# Substitutions in a minibinder against a multiphosphoryl transfer protein

The target is a multiphosphoryl transfer protein from Gammaproteobacteria, or possibly one domain of it. Its site combines largely hydrophobic strands and loops with more polar helical edges.

Target sequence: MFQLSVQDIHPGQQAGNKEEAIRQVAAALVSAGNVADGYVNGMLAREQQTSTFLGNGIAIPHGTTDTRDQVLKTGVQVFQFPQGVTWGEGQTAYVAIGIAASSDEHLGLLRQLTPRAER

Starting minibinder, 86 residues: NNSYITDVGGIPLRIFGKNLAPVIEKMLREQGVPEAKEYRDKLKEIAEKHGNLEVVQDLLKVIVALVAEDPEEAKRLIEEMIKEYQ

Predicted starting complex, target first:
Amino acid sequence: MFQLSVQDIHPGQQAGNKEEAIRQVAAALVSAGNVADGYVNGMLAREQQTSTFLGNGIAIPHGTTDTRDQVLKTGVQVFQFPQGVTWGEGQTAYVAIGIAASSDEHLGLLRQLTPRAER
Amino acid sequence: NNSYITDVGGIPLRIFGKNLAPVIEKMLREQGVPEAKEYRDKLKEIAEKHGNLEVVQDLLKVIVALVAEDPEEAKRLIEEMIKEYQ
């Protein structure tokens, strides 16, 4: 179970492009102990598949499904870019929420609580 | 060593929470959840009414579940929020 703390919020950040922003978010995820160093490669690959921009100036960079084993501890890192970062055509992100979601830890806990019902 | 959180990068908690509701809707739609619009409306209402850190954290947990591609867990978390915050 994660809890948002002041250390997870990064106001006043700048990035020249989407890749630079994703690398900054990844570095924060590493520094906070959420992911291994290589997770950034999964985040960049995920962004190339489909943009993680979801509207309202918000992007949610996260890794590909096959890089979930590099998530050490579920958590988020929130970056605020006051000048905006171009995330795609007509898409400007003012907030990027880096997501590290441990599939095994999260799903394993739920299945332990209701193991027979899940299958 | 927790600090008091009153905003997310200069965005009031109430506003930030309200802005997460349509994000969650889009993710729910992408994962085939037919209730996406109804959940968006209820989550936006909860965020507007309560505007606190607990709501923001709960919304982020929903997003985490959707990133994990577990829409049933996301639905469970949303239903718990609806029940709790009515």
């Amino acid at each position: 179970m994660f809890q948002l703390s002041v250390q997870d919020i990064h106001p006043g950040q700048q990035a020249g492009n989407k890749e630079e922003a994703i690398r900054q978010v990844a570095a924060a995820l590493v520094s906070a102990g959420n992911v291994a160093d290589g997770y950034v490669n999964g985040m960049l690959a995920r962004e190339q598949q489909t943009s993680t921009f979801l509207g309202n100036g918000i992007a949610i960079p996260h890794g590909t499904t096959d890089t979930r084993d590099q998530v050490l501890k579920t958590g988020v890192q929130v970056f605020q870019f006051p000048q905006g970062v171009t995330w795609g055509e007509g898409q400007t992100a003012y907030v990027a929420i880096g997501i590290a979601a441990s599939s095994d830890e999260h799903l394993g806990l739920l299945r332990q609580l209701t193991p027979r019902a899940e299958r | 060593n927790n600090s008091y959180i009153t905003d997310v990068g200069g965005i009031p908690l109430r506003i930030f929470g309200k802005n997460l509701a349509p994000v969650i809707e889009k993710m729910l739609r992408e994962q085939g959840v037919p209730e996406a619009k109804e959940y968006r409306d209820k989550l936006k209402e909860i965020a507007e009414k309560h505007g606190n850190l607990e709501v923001v954290q709960d919304l982020l947990k929903v997003i985490v579940a959707l990133v994990a591609e577990d829409p049933e867990e996301a639905k469970r978390l949303i239903e718990e929020m609806i029940k709790e915050y009515q």

All structures, and all verdicts on whether binding rises, falls or holds, come from computation rather than measurement. Each trial alters the parent, the best binder design so far. Substitutions are always in the binder.

## Trial 1: aspartate 70 to leucine

Q: Is the Leu70 variant predicted to be a stronger binder than the parent, or a weaker one?

A: A much weaker one. Asp70, in a loop, lies against target Leu107. Leucine meets target Leu109 instead, and the binder shifts. Losing the charge may disturb how this loop sits.

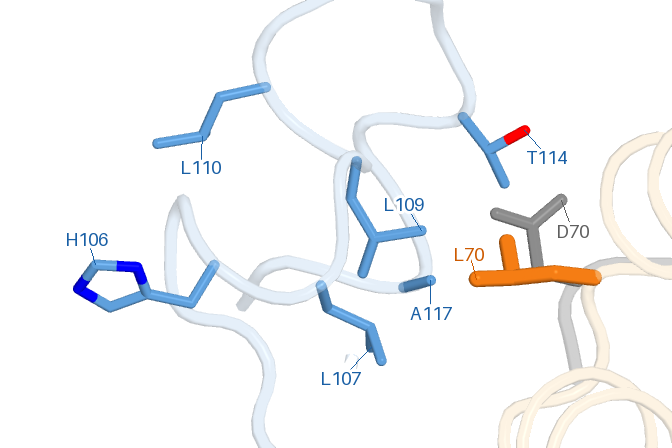
Aspartate 70 to leucine near target Leu107 and Leu109, with the old side chain gray, the new one orange and target residues blue. The close-ups each come from a single predicted structure, whose polar contacts are dashed; the description keeps to bonds found in a majority of the models.

## Trial 2: valine 23 to serine, glutamate 69 to glycine

Q: Is the interaction likely to be reinforced by Ser23 and Gly69?

A: No, likely undermined. Val23, in helix 1, touches target Leu54 and Ile58; the smaller, polar serine reaches only Leu54. In a loop, Gly69 loses glutamate's faint contact with target Thr65 and Arg68. Either could be responsible.

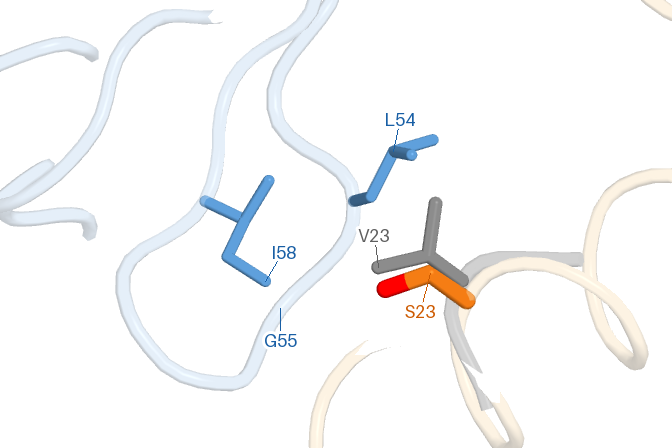
Valine 23 to serine beside target Leu54 and Ile58.

## Trial 3: leucine 60 to tryptophan

Q: Is the Trp60 variant's predicted binding better, worse or a tie?

A: Far worse. From helix 3, Leu60 nestles among target Phe2, Leu4 and Ile97. With tryptophan, the complex cannot be modelled reliably, suggesting that this hydrophobic patch lacks room for the double ring.

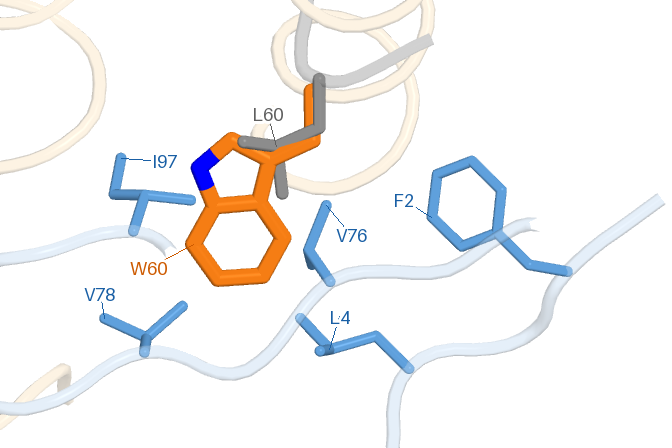
Leucine 60 to tryptophan among target Phe2, Leu4 and Ile97.

## Trial 4: alanine 68 to methionine

Q: In what direction, if any, would Met68 move predicted binding?

A: Upward. Ala68, in helix 3, hydrogen-bonds through its backbone to target Arg68. Methionine instead lays its flexible side chain against that arginine and target Ala101, which may improve the fit. Elsewhere, binder Val8 trades target Val78 for Ile9, binder Leu53 gains target Leu4, and binder Val64 leaves Ala101. The variant becomes the parent.

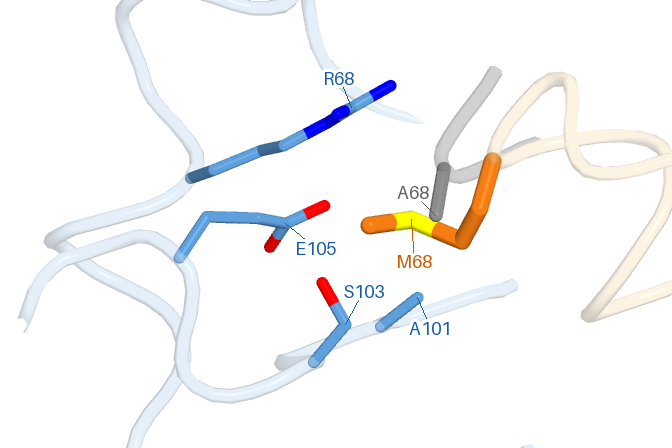
Alanine 68 to methionine near target Arg68 and Ala101.

## Trial 5: proline 22 to lysine, lysine 61 to glutamine

Q: Might Lys22 and Gln61 make this a weaker binder?

A: Not weaker; stronger, by prediction. Pro22 only grazes target Asn56, whereas lysine rests against it and may suit helix 1 better. In helix 3, Gln61 keeps lysine's contact with target Phe2 but drops Met1. Their contributions cannot be separated, and both carry forward.

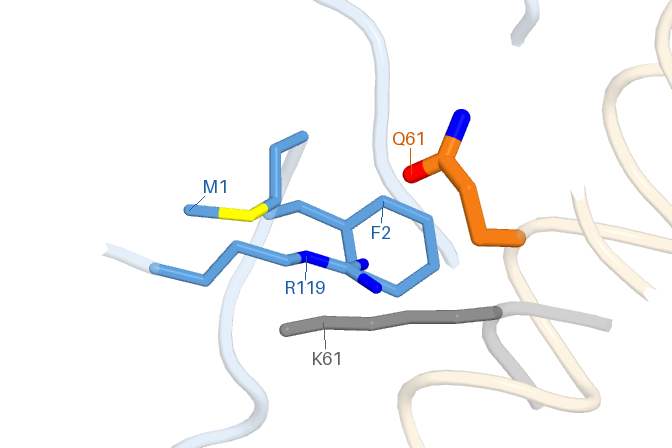
Lysine 61 to glutamine beside target Met1 and Phe2.

## Trial 6: phenylalanine 16 to tyrosine, valine 56 to glutamine

Q: Which better describes the modelled Tyr16, Gln56 variant: stronger than the parent, or weaker?

A: Much weaker. Phe16 in helix 1 touches target Val95, and Val56 in helix 3 brushes target Leu4. Neither replacement holds a contact, and the binder shifts, with its Ile5 losing target Leu4, Ser5 and Ile9. Added polarity near hydrophobic surface is a plausible cause at either position.

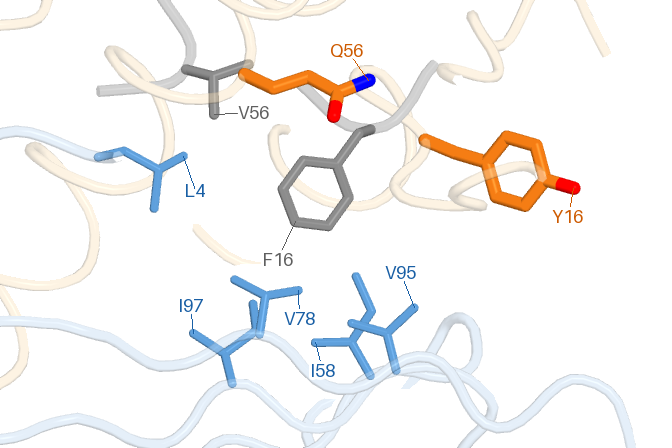
Phenylalanine 16 to tyrosine and valine 56 to glutamine near target Leu4 and Val95.

## Trial 7: isoleucine 5 to valine

Q: Is Val5 likely to reinforce the interaction?

A: No, it is likely left as is. The shorter loop residue gives up target Leu4 but retains Ser5, Val6 and Ile9, apparently enough, although binder Phe16 also leaves target Val95. The parent keeps Ile5.

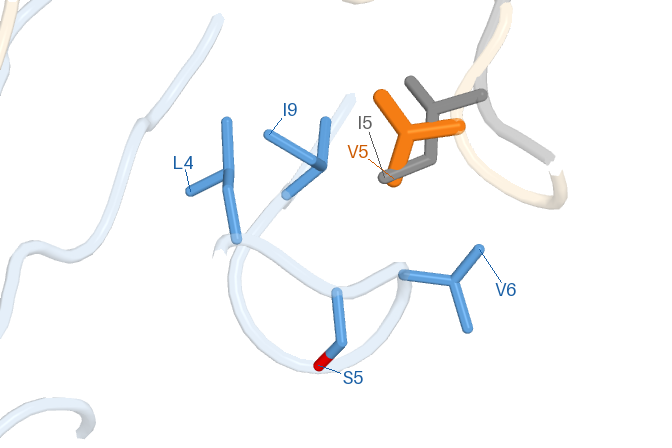
Isoleucine 5 to valine beside target Leu4, Ser5, Val6 and Ile9.

## Trial 8: valine 23 to threonine, aspartate 58 to alanine

Q: How should the Thr23, Ala58 variant's predicted binding be tagged: better, worse or tie?

A: Far worse. Threonine resembles valine in shape but carries a hydroxyl, and like serine it keeps target Leu54 while losing Ile58. This suggests position 23 needs a nonpolar residue. Binder position 58, in helix 3, has no lasting target contact either way, but could matter through the fold.

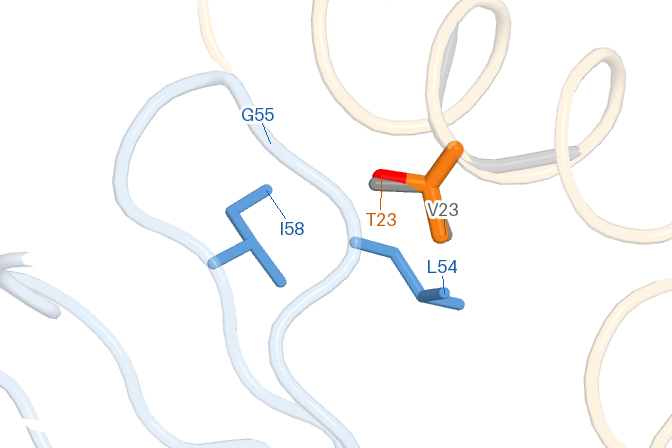
Valine 23 to threonine beside target Leu54 and Ile58.

## Trial 9: lysine 22 to serine

Q: Which way, if any, would Ser22 move computed binding?

A: Neither way; it stays about level. Serine only skims target Asn56, while binder Lys26 gains a hydrogen bond to the backbone of target Leu54. Lysine's contact seems dispensable, though the parent retains it.

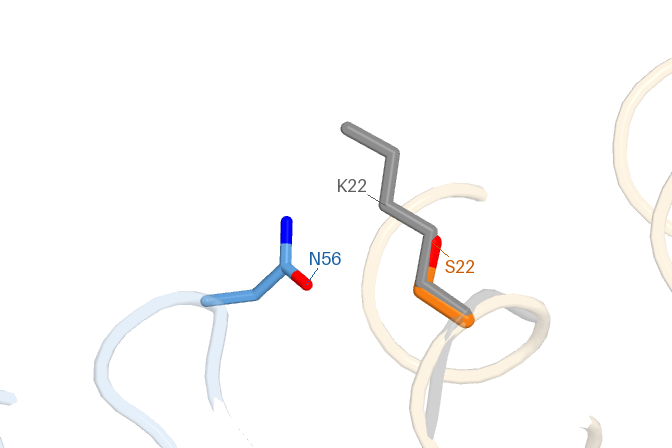
Lysine 22 to serine beside target Asn56.

## Trial 10: alanine 65 to isoleucine, glutamate 80 to asparagine

Q: Would Ile65 and Asn80 make this a weaker binder?

A: Not weaker, just about equivalent in the prediction. Position 65, in helix 3, only brushes target His106 despite the added bulk, and position 80, in helix 4, stays out of steady contact. Binder Val64 regains target Ala101 without evident benefit. Neither substitution is kept.

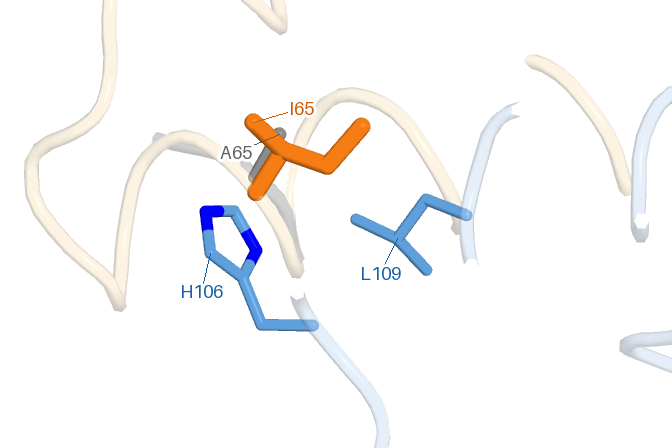
Alanine 65 to isoleucine near target His106 and Leu109.

## Trial 11: methionine 68 to serine, methionine 81 to serine

Q: Is the Ser68, Ser81 variant expected to bind more strongly than the parent, or more weakly?

A: Neither; it binds about equivalently. Met68 here touches target Arg68, Ala101, Ser103 and His106, while serine makes just a backbone hydrogen bond to Arg68. Position 81, in helix 4, has no steady contact either way. Methionine's packing thus seems inessential, and the contacts do not explain why serine matches it when alanine does not. Both methionines stay.

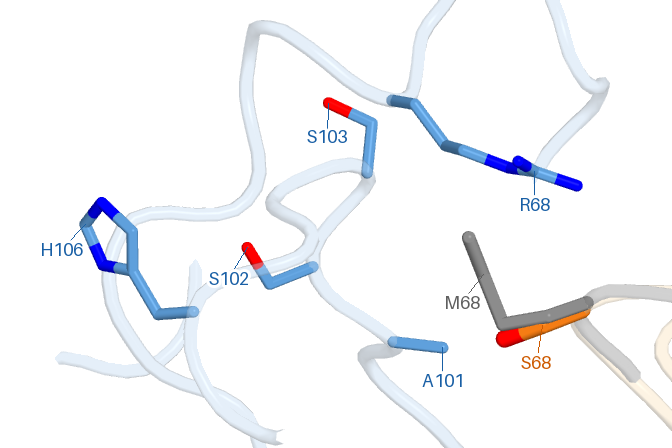
Methionine 68 to serine near target Arg68, Ala101, Ser103 and His106.

## Trial 12: arginine 76 to lysine

Q: Is the interaction likely to be reinforced by Lys76?

A: No, likely left as is. The helix 4 position stays positively charged and without a lasting target contact. A new touch between binder Glu84 and target Arg116 adds little, and the parent stands.

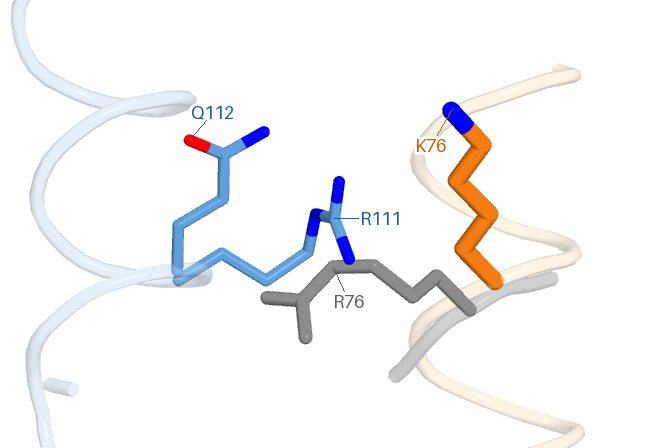
Arginine 76 to lysine, with target Arg111 and Gln112.

## Trial 13: glutamate 73 to tyrosine

Q: For predicted binding, is the Tyr73 variant better, worse or a tie?

A: Far worse. Glu73, in helix 4, rests against target His106. With tyrosine, no dependable binding arrangement emerges. The ring may crowd this edge, or the lost charge may matter.

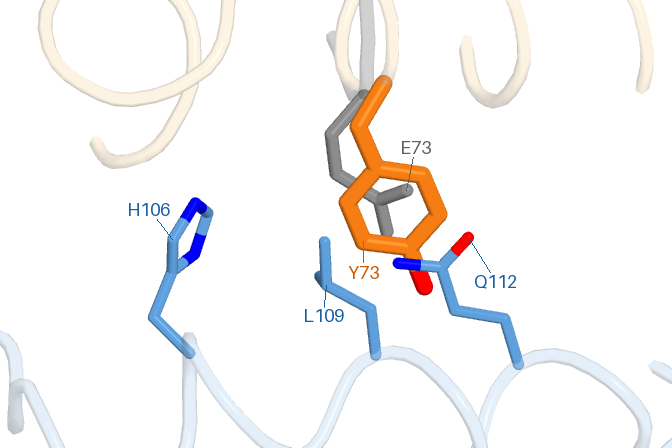
Glutamate 73 to tyrosine, overlaid on the parent's pose, near target His106, Leu109 and Gln112.

## Trial 14: glutamine 57 to serine

Q: In what direction, if any, would Ser57 move predicted binding?

A: Upward. In helix 3, serine preserves glutamine's packing against target Leu4 and its hydrogen bond to that residue's backbone, but releases Gln3. The shorter side chain may let the binder settle differently. As it shifts, its Ile11 gains target Pro11 and Gln80 and its Val8 gains target Ile9, while its Ile5 loses target Leu4, Ser5 and Ile9. This becomes the parent.

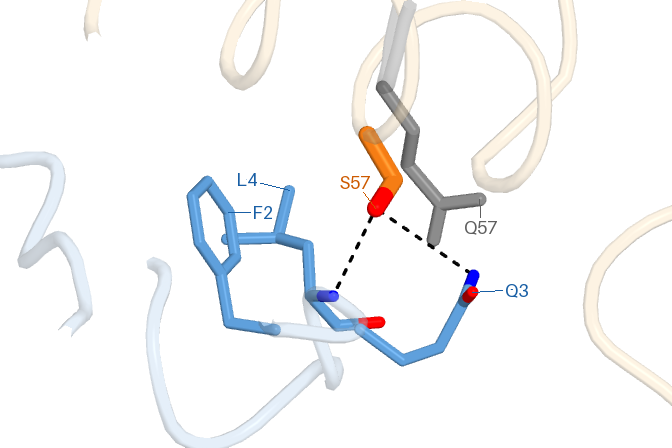
Glutamine 57 to serine beside target Phe2, Gln3 and Leu4.

## Trial 15: asparagine 2 to serine, glutamine 61 to valine

Q: Might Ser2 and Val61 make this a weaker binder?

A: Yes, a much weaker one in the model. Gln61 now hydrogen-bonds to the backbone of target Phe2. Valine touches Phe2 and target Arg111, but its side chain cannot make that bond. Binder Ser2, in a loop, loses asparagine's light contact with target Gln3 and Leu4. The binder shifts, undoing its Ile11 contacts. The missing bond is a plausible cause, though not an isolated one.

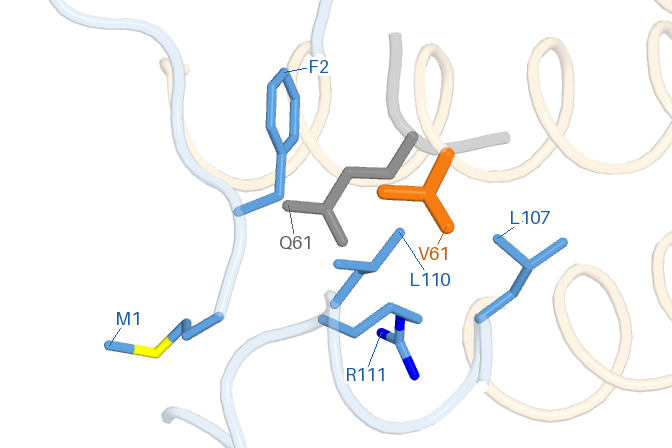
Glutamine 61 to valine near target Phe2 and Arg111.

## Trial 16: phenylalanine 16 to leucine

Q: Is the Leu16 variant predicted to be stronger than the parent, or weaker?

A: Neither; it is about equivalent. Phe16 now covers target Val78, Val95 and Ile97, whereas leucine just grazes Val95. Binder Met68 gains target His106, and binder Asp70 swaps a salt bridge with target Arg111 for a hydrogen bond to His106, perhaps compensating. The ring appears optional, but Phe16 stays.

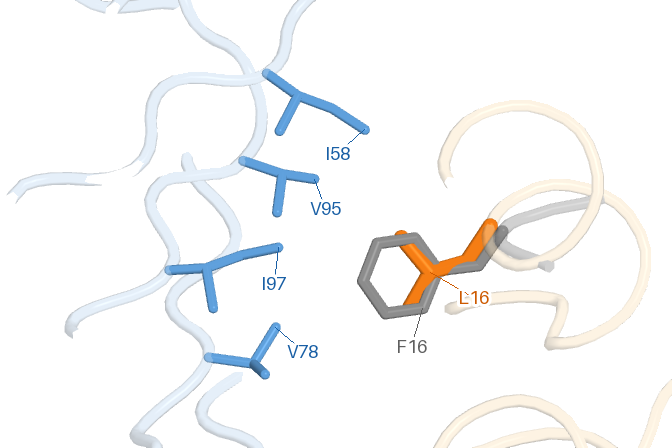
Phenylalanine 16 to leucine near target Val78, Val95 and Ile97.

## Trial 17: isoleucine 5 to arginine

Q: Is Arg5 likely to reinforce the interaction?

A: No, likely to undermine it. Ile5 touches target Val6, while arginine finds no steady partner. Binder Ile11 also loses target Pro11, and binder Asp70 its salt bridge. A long, charged side chain probably suits this nonpolar spot poorly. The parent is unchanged.

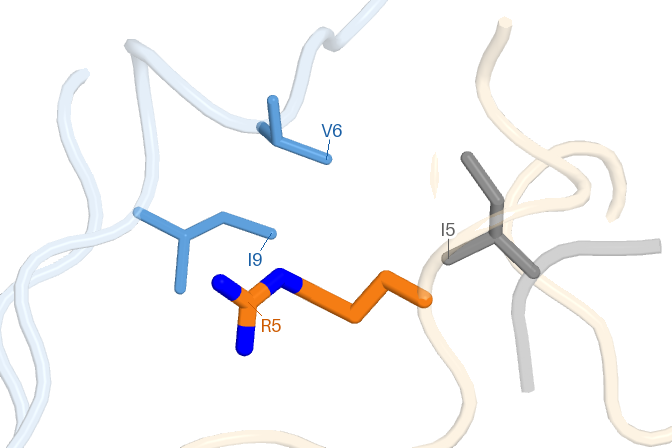
Isoleucine 5 to arginine near target Val6 and Ile9.

## The resulting design

The best design comes from trial 14. It carries Lys22, Ser57, Gln61 and Met68, and is predicted to bind far better than the start, with a confidently modelled interface.

Final sequence: NNSYITDVGGIPLRIFGKNLAKVIEKMLREQGVPEAKEYRDKLKEIAEKHGNLEVVSDLLQVIVALVMEDPEEAKRLIEEMIKEYQ

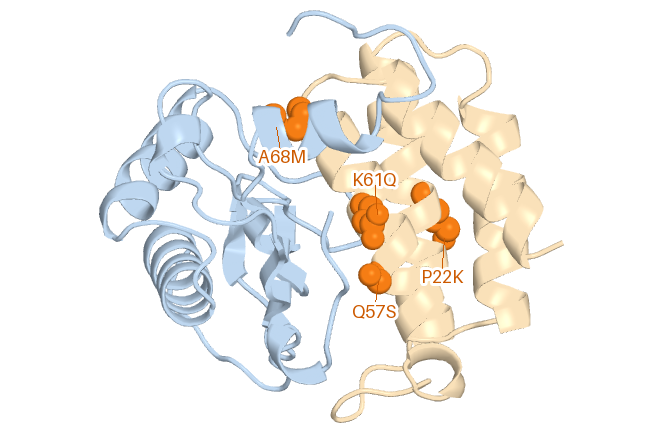
The final complex, with the target pale blue, the binder pale orange and side chains that differ from the start as orange spheres.

## What this target wants

The predictions favor a hydrophobic center of moderate bulk. Binder Leu60 and Val64 meet target Phe2, while binder Val23 and Met27 meet target Leu54. Nonpolar residues also suit binder position 5 (isoleucine or valine) and position 16 (phenylalanine or leucine).

Around this center, they favor hydrogen bonds to exposed backbone, from binder Ser57 to target Leu4 and binder Gln61 to target Phe2. The acidic binder residues Asp70 and Glu73 are worth keeping near target Arg111 and His106. Binder position 68 accepts methionine and apparently serine, and position 22 accepts lysine or serine.

They disfavor tryptophan at binder position 60, arginine at 5, leucine at 70 and tyrosine at 73. Polar residues at 16, 23 or 56 and valine at 61 also look risky, though that evidence comes only from paired substitutions.